Engineer: The target is the Sll0864 protein of Synechocystis: MVQLSLSQVHQDQIYRHGERCYPEECCGLLLGKILIGENGHRHWQVVEVQPTENCWGDVEEFQQNNHQGNKLHYFAIDPKVLLSAQKDCRQKGLSIIGIFHSHPHGQPIPSEFDRAIAWPEYIYLIASGENGRFNTSRSWYLNEAGNFMEVDSTLLL

The starting binder is a nanobody: EVQLVESGGGVVQPGGSLRLSCAASGFDISLYVMYWYRQAAGIERELIAYINLLGNTRYVDSVKGRFTISRDNSENTMYLQMNSLRAEDTGLYYCARGRFGLGARPRNRKFISHWGQGTLVTVSS

Predicted starting complex, target first:
Amino acid sequence: MVQLSLSQVHQDQIYRHGERCYPEECCGLLLGKILIGENGHRHWQVVEVQPTENCWGDVEEFQQNNHQGNKLHYFAIDPKVLLSAQKDCRQKGLSIIGIFHSHPHGQPIPSEFDRAIAWPEYIYLIASGENGRFNTSRSWYLNEAGNFMEVDSTLLL
Amino acid sequence: EVQLVESGGGVVQPGGSLRLSCAASGFDISLYVMYWYRQAAGIERELIAYINLLGNTRYVDSVKGRFTISRDNSENTMYLQMNSLRAEDTGLYYCARGRFGLGARPRNRKFISHWGQGTLVTVSS
């Protein structure tokens, strides 16, 4: 069983960031803890949401492999931001447990690009909405076969 | 100029160990997904292990439990510790630079930007 928990404040932060970036994809980090029970149940507990800039197309390495894409359909997080967040998390007793992004014009379902860049260690929260307002999200993880599975439950605290 | 230089290959008996190094220059290894591949004679290069910038590691089943990938960001160097070596581990071992950030999945070679020259590992009795 895979559970995710986050607060209403965290969810609002994600939706507001998505609205600010509209019509482009937003992205950011979920910081918190992964709790493992004796029966193998895993609980991703979000403690902090860190919105980040979508840097798609801002560095040559992203462009070389997907030169046809843009921020309307793709996102990238600056690796220096990722490393800084990891360092800050260690000081707080937290870790990077997930990544969020938005589909401003689509369903909160992972694309093939999302699957191609994903890592099994992280929950992927995808926000979506209609007419520039964000009010829906779904959260996903990679199984051992490399396919996205939706989390079994999300607890809104 | 981006360069990757492998070292540490050699001849070893079955059951033995080797430690390979990949010294990187011209870029900061800590910002990239980094890979080890190997190539036996007459076969395509195969992925064996990789490590992302946050320290997550993955291994193919044939080396899991025997090989350990690591890196030392202060030396800009990646390592592959190979234990319990078998004859089928014989081949040319390459390090490779992948995608900037958390990028590429292991099966998508189009995200490999640079390859080293390779270092030869021979496991024979």
């Amino acid at each position: 069983m895979v559970q995710l928990s986050l607060s209403q404040v965290h969810q609002d932060q994600i939706y507001r960031h998505g609205e600010r970036c509209y019509p482009e994809e937003c992205c950011g980090l979920l910081l918190g803890k992964i709790l493992i029970g004796e029966n193998g149940h895993r609980h991703w507990q979000v403690v902090e949401v860190q919105p980040t800039e979508n840097c798609w197309g801002d560095v040559e390495e992203f462009q070389q492999n997907n030169h046809q894409g843009n921020k309307l359909h793709y996102f990238a997080i600056d690796p220096k931001v990722l490393l800084s967040a990891q360092k800050d998390c260690r000081q707080k007793g937290l870790s990077i447990i997930g990544i969020f992004h938005s589909h401003p014009h689509g369903q909160p379902i992972p694309s093939e690009f999302d699957r191609a860049i994903a890592w099994p260690e992280y929950i992927y929260l995808i926000a979506s909405g209609e007419n520039g307002r964000f009010n829906t999200s779904r959260s996903w993880y990679l199984n051992e076969a490399g396919n996205f599975m939706e989390v079994d439950s999300t607890l809104l605290l | 100029e981006v360069q990757l230089v492998e070292s540490g290959g050699g001849v070893v008996q079955p059951g033995g160990s080797l430690r390979l190094s990949c010294a990187a220059s011209g870029f900061d290894i800590s910002l990239y997904v980094m890979y080890w591949y190997r190539q036996a004679a007459g076969i395509e290069r195969e992925l064996i292990a990789y490590i992302n910038l946050l320290g997550n590691t993955r291994y193919v089943d044939s080396v899991k439990g025997r090989f350990t990938i690591s890196r030392d960001n202060s030396e800009n160097t990646m390592y592959l510790q190979m234990n319990s070596l078998r004859a089928e581990d014989t081949g040319l071992y390459y390090c490779a630079r992948g995608r900037f950030g958390l990028g590429a999945r292991p099966r998508n070679r189009k995200f490999i930007s640079h390859w080293g020259q390779g270092t030869l590992v021979t496991v024979s009795s």

How does it sit?

Analyst: The structures and binding effects here are all computed, not measured. Numbering runs sequentially along each chain, not by an antibody scheme.

The binder's V33, Y50, N52 and N56 gather around target W119, and its L31, L53, L54 and L102 cover a largely hydrophobic patch around target P79 and L82. Binder N56 hydrogen-bonds to target Y122, and R58 forms a salt bridge with target E121. In CDR3, F100 lies against target V59, E61, F62 and P79.

Engineer: After S30→W + L54→Y, how well does the nanobody bind?

Analyst: Probably far less well, with no reliable pose predicted. In the parent, S30 grazes target L83, while L54 fits among target L82, Q86, I96 and Y122. Aromatic rings may be too bulky here, though either change could be responsible.

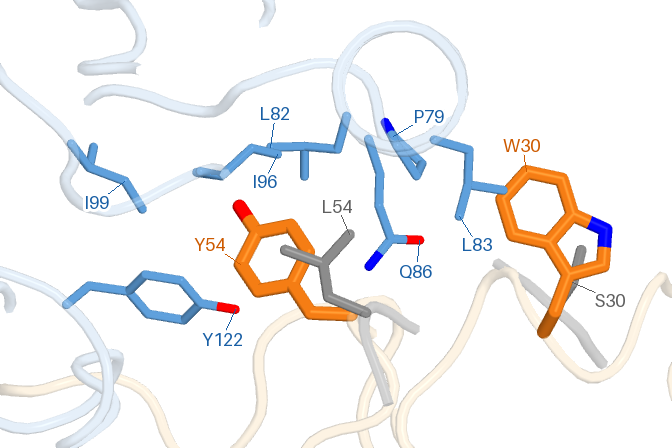
S30→W + L54→Y is overlaid on the parent's pose near target L82, L83 and Q86, with old side chains gray, new ones orange and target residues blue. Only one of the repeated predictions is pictured each time, with dashes for its possible hydrogen bonds; the discussion ignores those that don't recur across predictions.

Engineer: Is S30→R + R97→S favourable?

Analyst: It is predicted to be neutral, so the parent stays. Arginine brushes target L83 as serine does, and position 97 has no lasting contact either way. The pose shifts, bringing binder R99 against target V59 while F100 and F111 lose contacts.

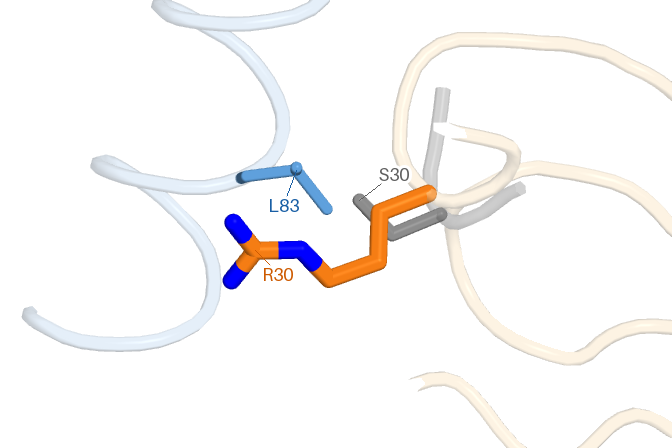
S30→R is shown beside target L83.

Engineer: Is the T57→K + R58→G candidate a weaker or stronger partner?

Analyst: Stronger, the predictions suggest, and it becomes the parent. Position 57 in CDR2 only skims target E121 before and after, while glycine gives up R58's salt bridge and its packing against target P120. That bridge seems dispensable, but the contacts don't explain the gain, and neither change can take sole credit.

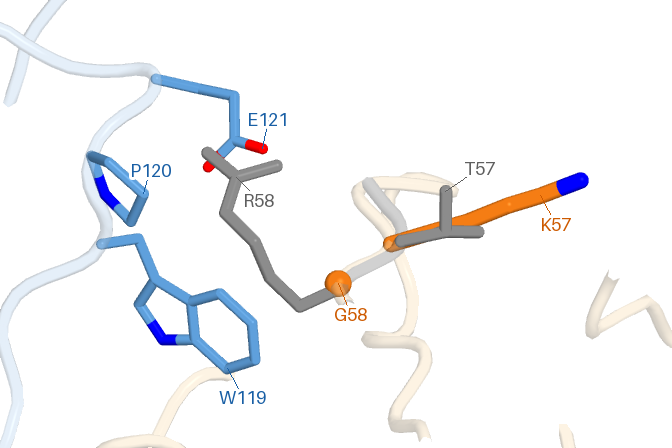
T57→K + R58→G is shown with target W119, P120 and E121.

Engineer: Is A104→G a gain or a loss?

Analyst: A predicted loss. This CDR3 alanine lightly touches target A116 and I117. Glycine also grazes target W119, but binder N56 loses its packing with target Y122. Removing the methyl group may loosen the loop.

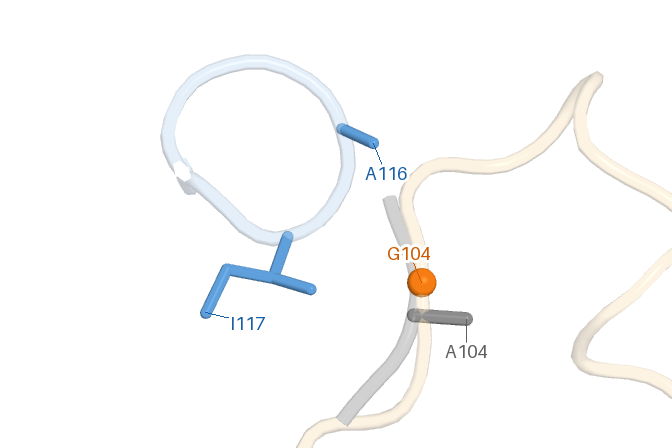
A104→G is shown near target A116 and I117.

Engineer: How does binding fare after Y32→R + F111→L?

Analyst: It is expected to weaken. Position 32 in CDR1 still just reaches target E61, and L111 grazes target A116 where phenylalanine has no stable contact. The cost may be indirect: binder F100 leaves target V59, E61 and P79 for W56.

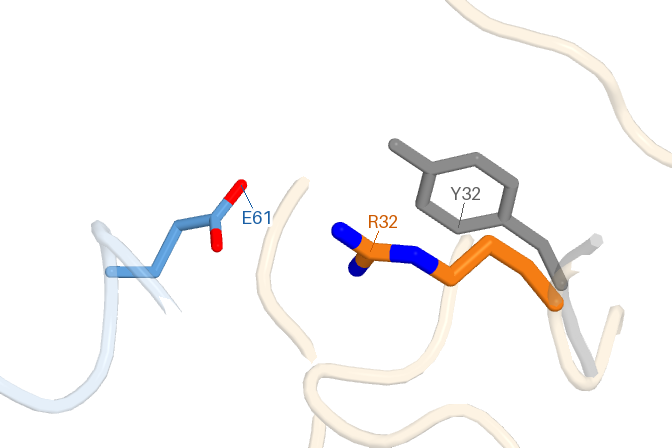
Y32→R is shown beside target E61.

Engineer: Would K57→T + A104→G be favourable?

Analyst: No, it is predicted to be unfavourable. The restored threonine skims target E121 like the lysine, and glycine again adds a faint touch on target W119. Binder R97 gains a salt bridge to target E61, but N56 and F100 lose packing. A104→G is already harmful alone, so this says little about position 57.

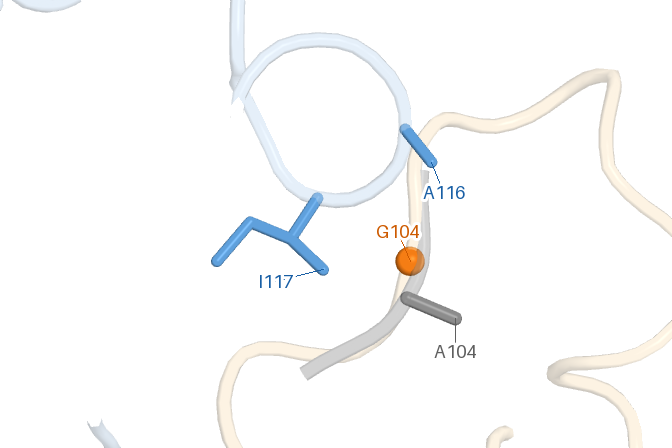
A104→G is shown with target A116 and I117.

Engineer: Does N52→D + G103→D make a weaker or stronger partner?

Analyst: Far weaker, it appears, as modelling finds no dependable pose. The parent's N52 rests on target W119, and G103 brushes target I117. Burying carboxylates against these nonpolar side chains is probably costly, though the two changes can't be separated.

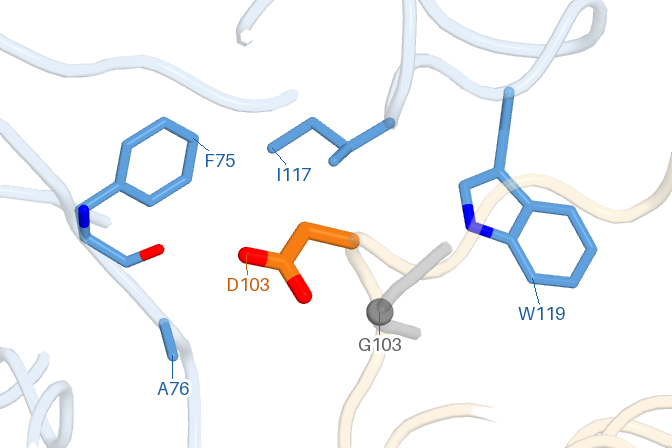
G103→D is shown among target F75, A76, I117 and W119.

Engineer: Is N56→E a gain or a loss?

Analyst: A large computed loss. This CDR2 asparagine lies against target E121 and Y122 and hydrogen-bonds to the tyrosine. Glutamate keeps the bond but loses the packing, and binder L54 parts from target I96. A longer, negative side chain plausibly fits badly beside the target's own glutamate.

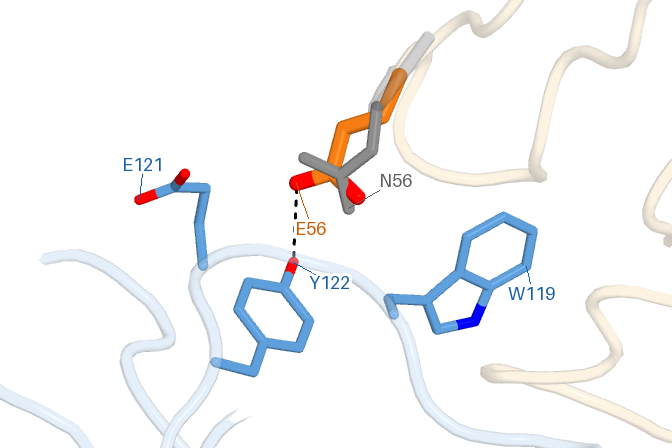
N56→E is shown with target W119, E121 and Y122.

Engineer: How well does the N56→Y + G103→Y candidate bind?

Analyst: Much less well, by prediction. Where glycine hardly meets the target, Y103 contacts its I77, P79, L82 and W119 and hydrogen-bonds to the I77 backbone. But Y56 trades target E121 and Y122 for W119, the pose shifts, and binder V33 and Y50 come off that tryptophan. The new contacts seem to displace more useful ones.

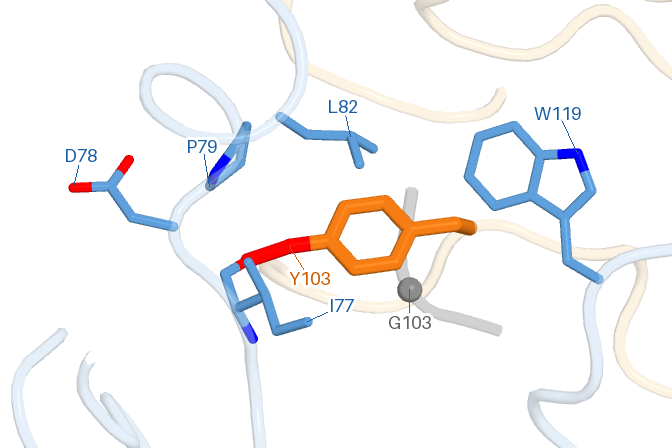
G103→Y is shown near target I77, P79, L82 and W119, with the parent overlaid on the new pose.

Engineer: Does A104→Y favour binding?

Analyst: No, it is modelled as unfavourable. Tyrosine replaces alanine's light touch with packing against target F62 and I117 and a backbone hydrogen bond to the latter. However, binder L54 loses target I96 and F100 loses target E61, so accommodating the ring may disturb the fit elsewhere.

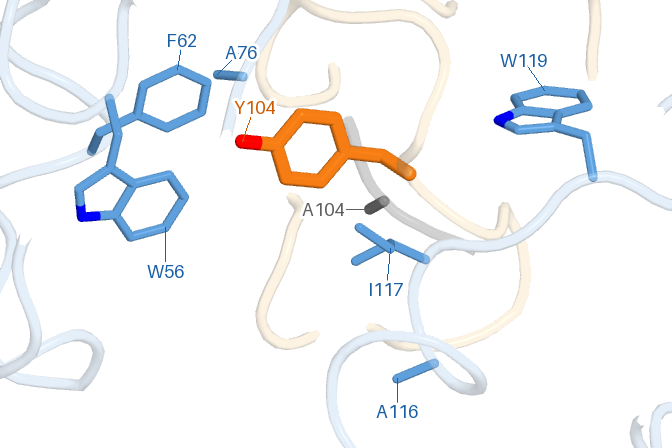
A104→Y is shown among target W56, F62, I117 and W119.

Engineer: Is N56→E + P106→A weaker or stronger?

Analyst: Far weaker, the predictions indicate. E56 keeps both its bond and its packing with target Y122, yet still loses target E121. Position 106 in CDR3 has no consistent contact as either residue, and the glutamate alone could account for the result.

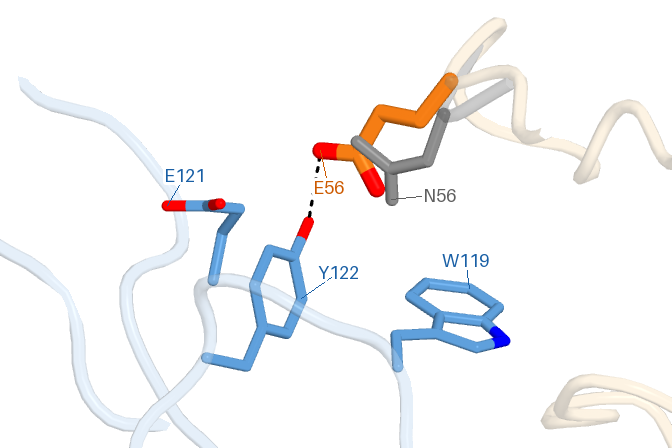
N56→E is shown beside target W119, E121 and Y122.

Engineer: Does N52→T bring a gain or a loss?

Analyst: An expected loss. Threonine rests on target W119 as asparagine does, but binder L54 slips off target I96 and N56 loses packing with target Y122. Asparagine's shape may support the CDR2 loop better than a side chain that branches near the backbone.

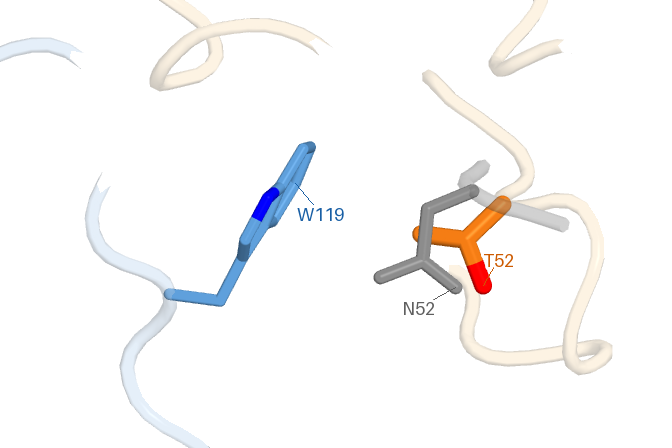
N52→T is shown against target W119.

Engineer: How well does it bind after S30→D?

Analyst: Probably less well, according to the modelling. Both residues merely graze target L83, but the pose shifts. Binder R97 and F111 gain contacts, while N56 loses packing with target Y122 and F100 with target E61 and P79. The local contacts don't explain that shift.

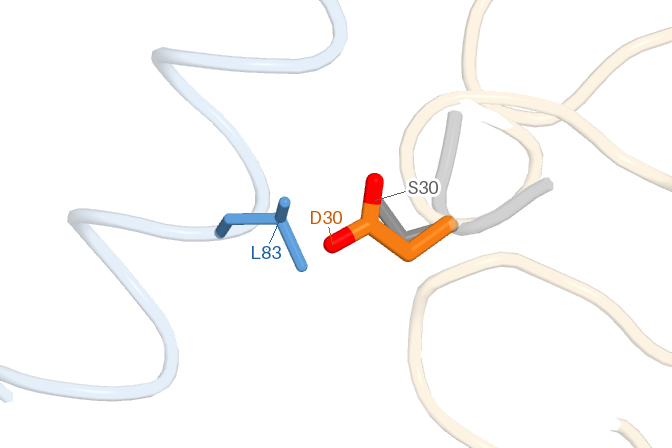
S30→D is shown next to target L83.

Engineer: Is F100→N + R105→K favourable?

Analyst: No, it is predicted to be strongly unfavourable. Of F100's target partners, asparagine keeps F62 but loses V59, E61 and P79. K105 retains arginine's backbone bond to target A116 and adds contacts with target L142 and G146, but presses close to the target's positive R115. Both the missing ring and charge repulsion could contribute.

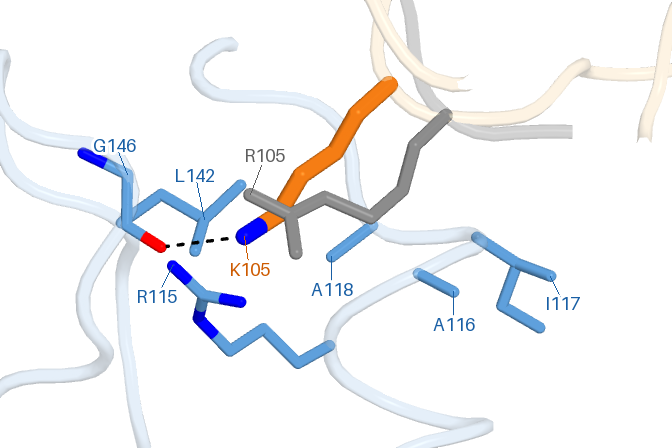
R105→K is shown with target R115, A116, L142 and G146.

Engineer: Is N52→W + K110→Y a weaker or stronger partner?

Analyst: Much weaker, as computed. W52 keeps target W119 and reaches Y122, but the pose moves and binder N56 loses its hold on that tyrosine, bonding to target E121 instead. Position 110 loses a faint contact with target N65. Crowding in CDR2 is plausible, though that change isn't isolated.

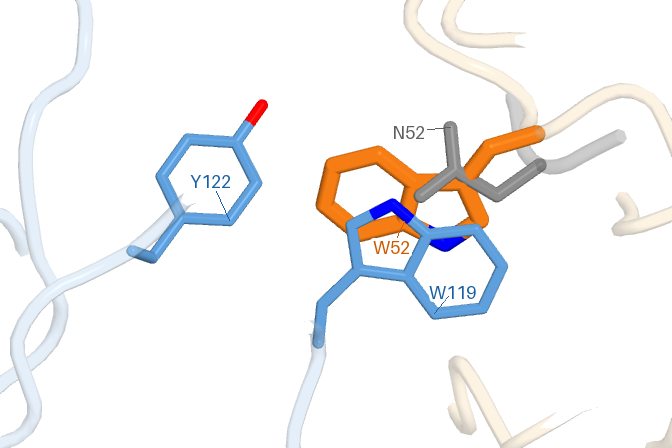
N52→W is shown with target W119 and Y122.

Engineer: Is S30→Y + V33→Y a gain or a loss?

Analyst: A large predicted loss, without a trustworthy pose. In the parent's CDR1, S30 skims target L83 and V33 sits directly against target W119. There may be no room for tyrosine at one or both sites.

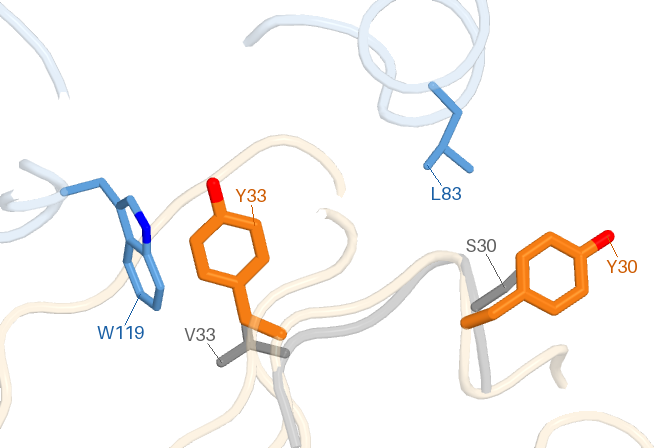
S30→Y + V33→Y is shown near target L83 and W119.

Engineer: How does binding look after N56→D + P106→A?

Analyst: It is expected to be far poorer. Aspartate preserves the hydrogen bond to target Y122, but loses asparagine's packing and puts a negative charge near target E121. Position 106 still makes no lasting contact. Since aspartate matches asparagine in size, repulsion is a likely contributor.

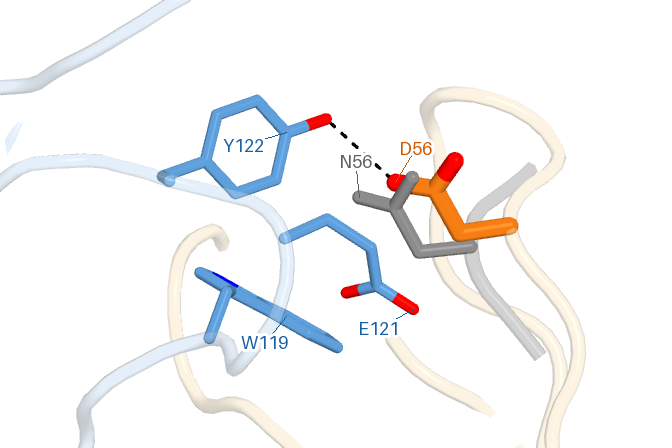
N56→D is shown with target W119, E121 and Y122.

Engineer: Is R99→S favourable?

Analyst: Yes, it is predicted to be favourable, and it is carried forward. This CDR3 arginine only brushes target E61 and N65, and serine has no steady contact. Removing a long, little-used side chain might help the loop settle, but the contacts give no direct explanation.

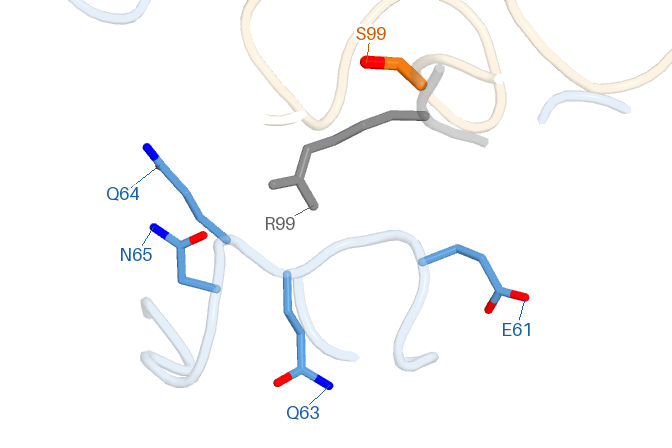
R99→S is shown near target E61, Q63, Q64 and N65.

Engineer: Which design is best overall?

Analyst: The one carrying T57→K + R58→G + R99→S, which has a confidently modelled interface and is predicted to bind far better than the start: EVQLVESGGGVVQPGGSLRLSCAASGFDISLYVMYWYRQAAGIERELIAYINLLGNKGYVDSVKGRFTISRDNSENTMYLQMNSLRAEDTGLYYCARGSFGLGARPRNRKFISHWGQGTLVTVSS

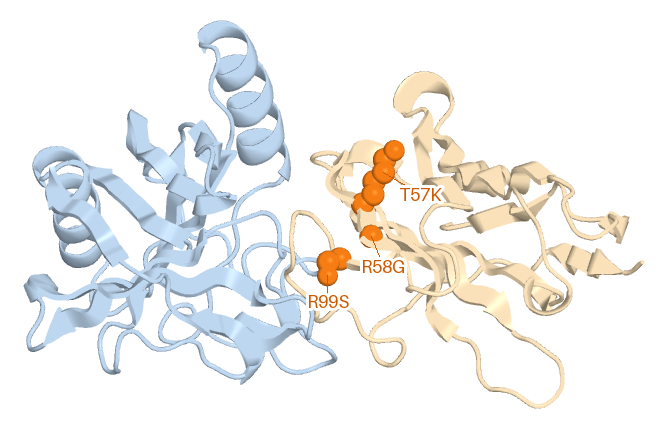
The whole final complex is shown with the target pale blue, the binder pale orange and the side chains that differ from the start as orange spheres.

Engineer: What does this target want from a binder?

Analyst: The predictions favour keeping V33, Y50 and N52 around target W119, leucines at 31, 53, 54 and 102 over the patch around target P79 and L82, and aromatic F100 against target V59 and F62. At 56 they prefer asparagine, a compact, neutral residue that bonds to target Y122 while lying against E121. At 104, alanine does better than glycine or tyrosine. In the best design, Y32 also hydrogen-bonds to target E61, P106 rests on target A116 and I117, and R105 and R107 bond to the target's backbone.

They disfavour acids at 56, aspartate at 30 and threonine at 52. Added aromatic bulk around target W119 and L82 also fares badly, though mostly in paired changes. Extra contacts are no guarantee: both predicted gains come from candidates that swap an arginine for a small residue and leave the hydrophobic contact residues intact.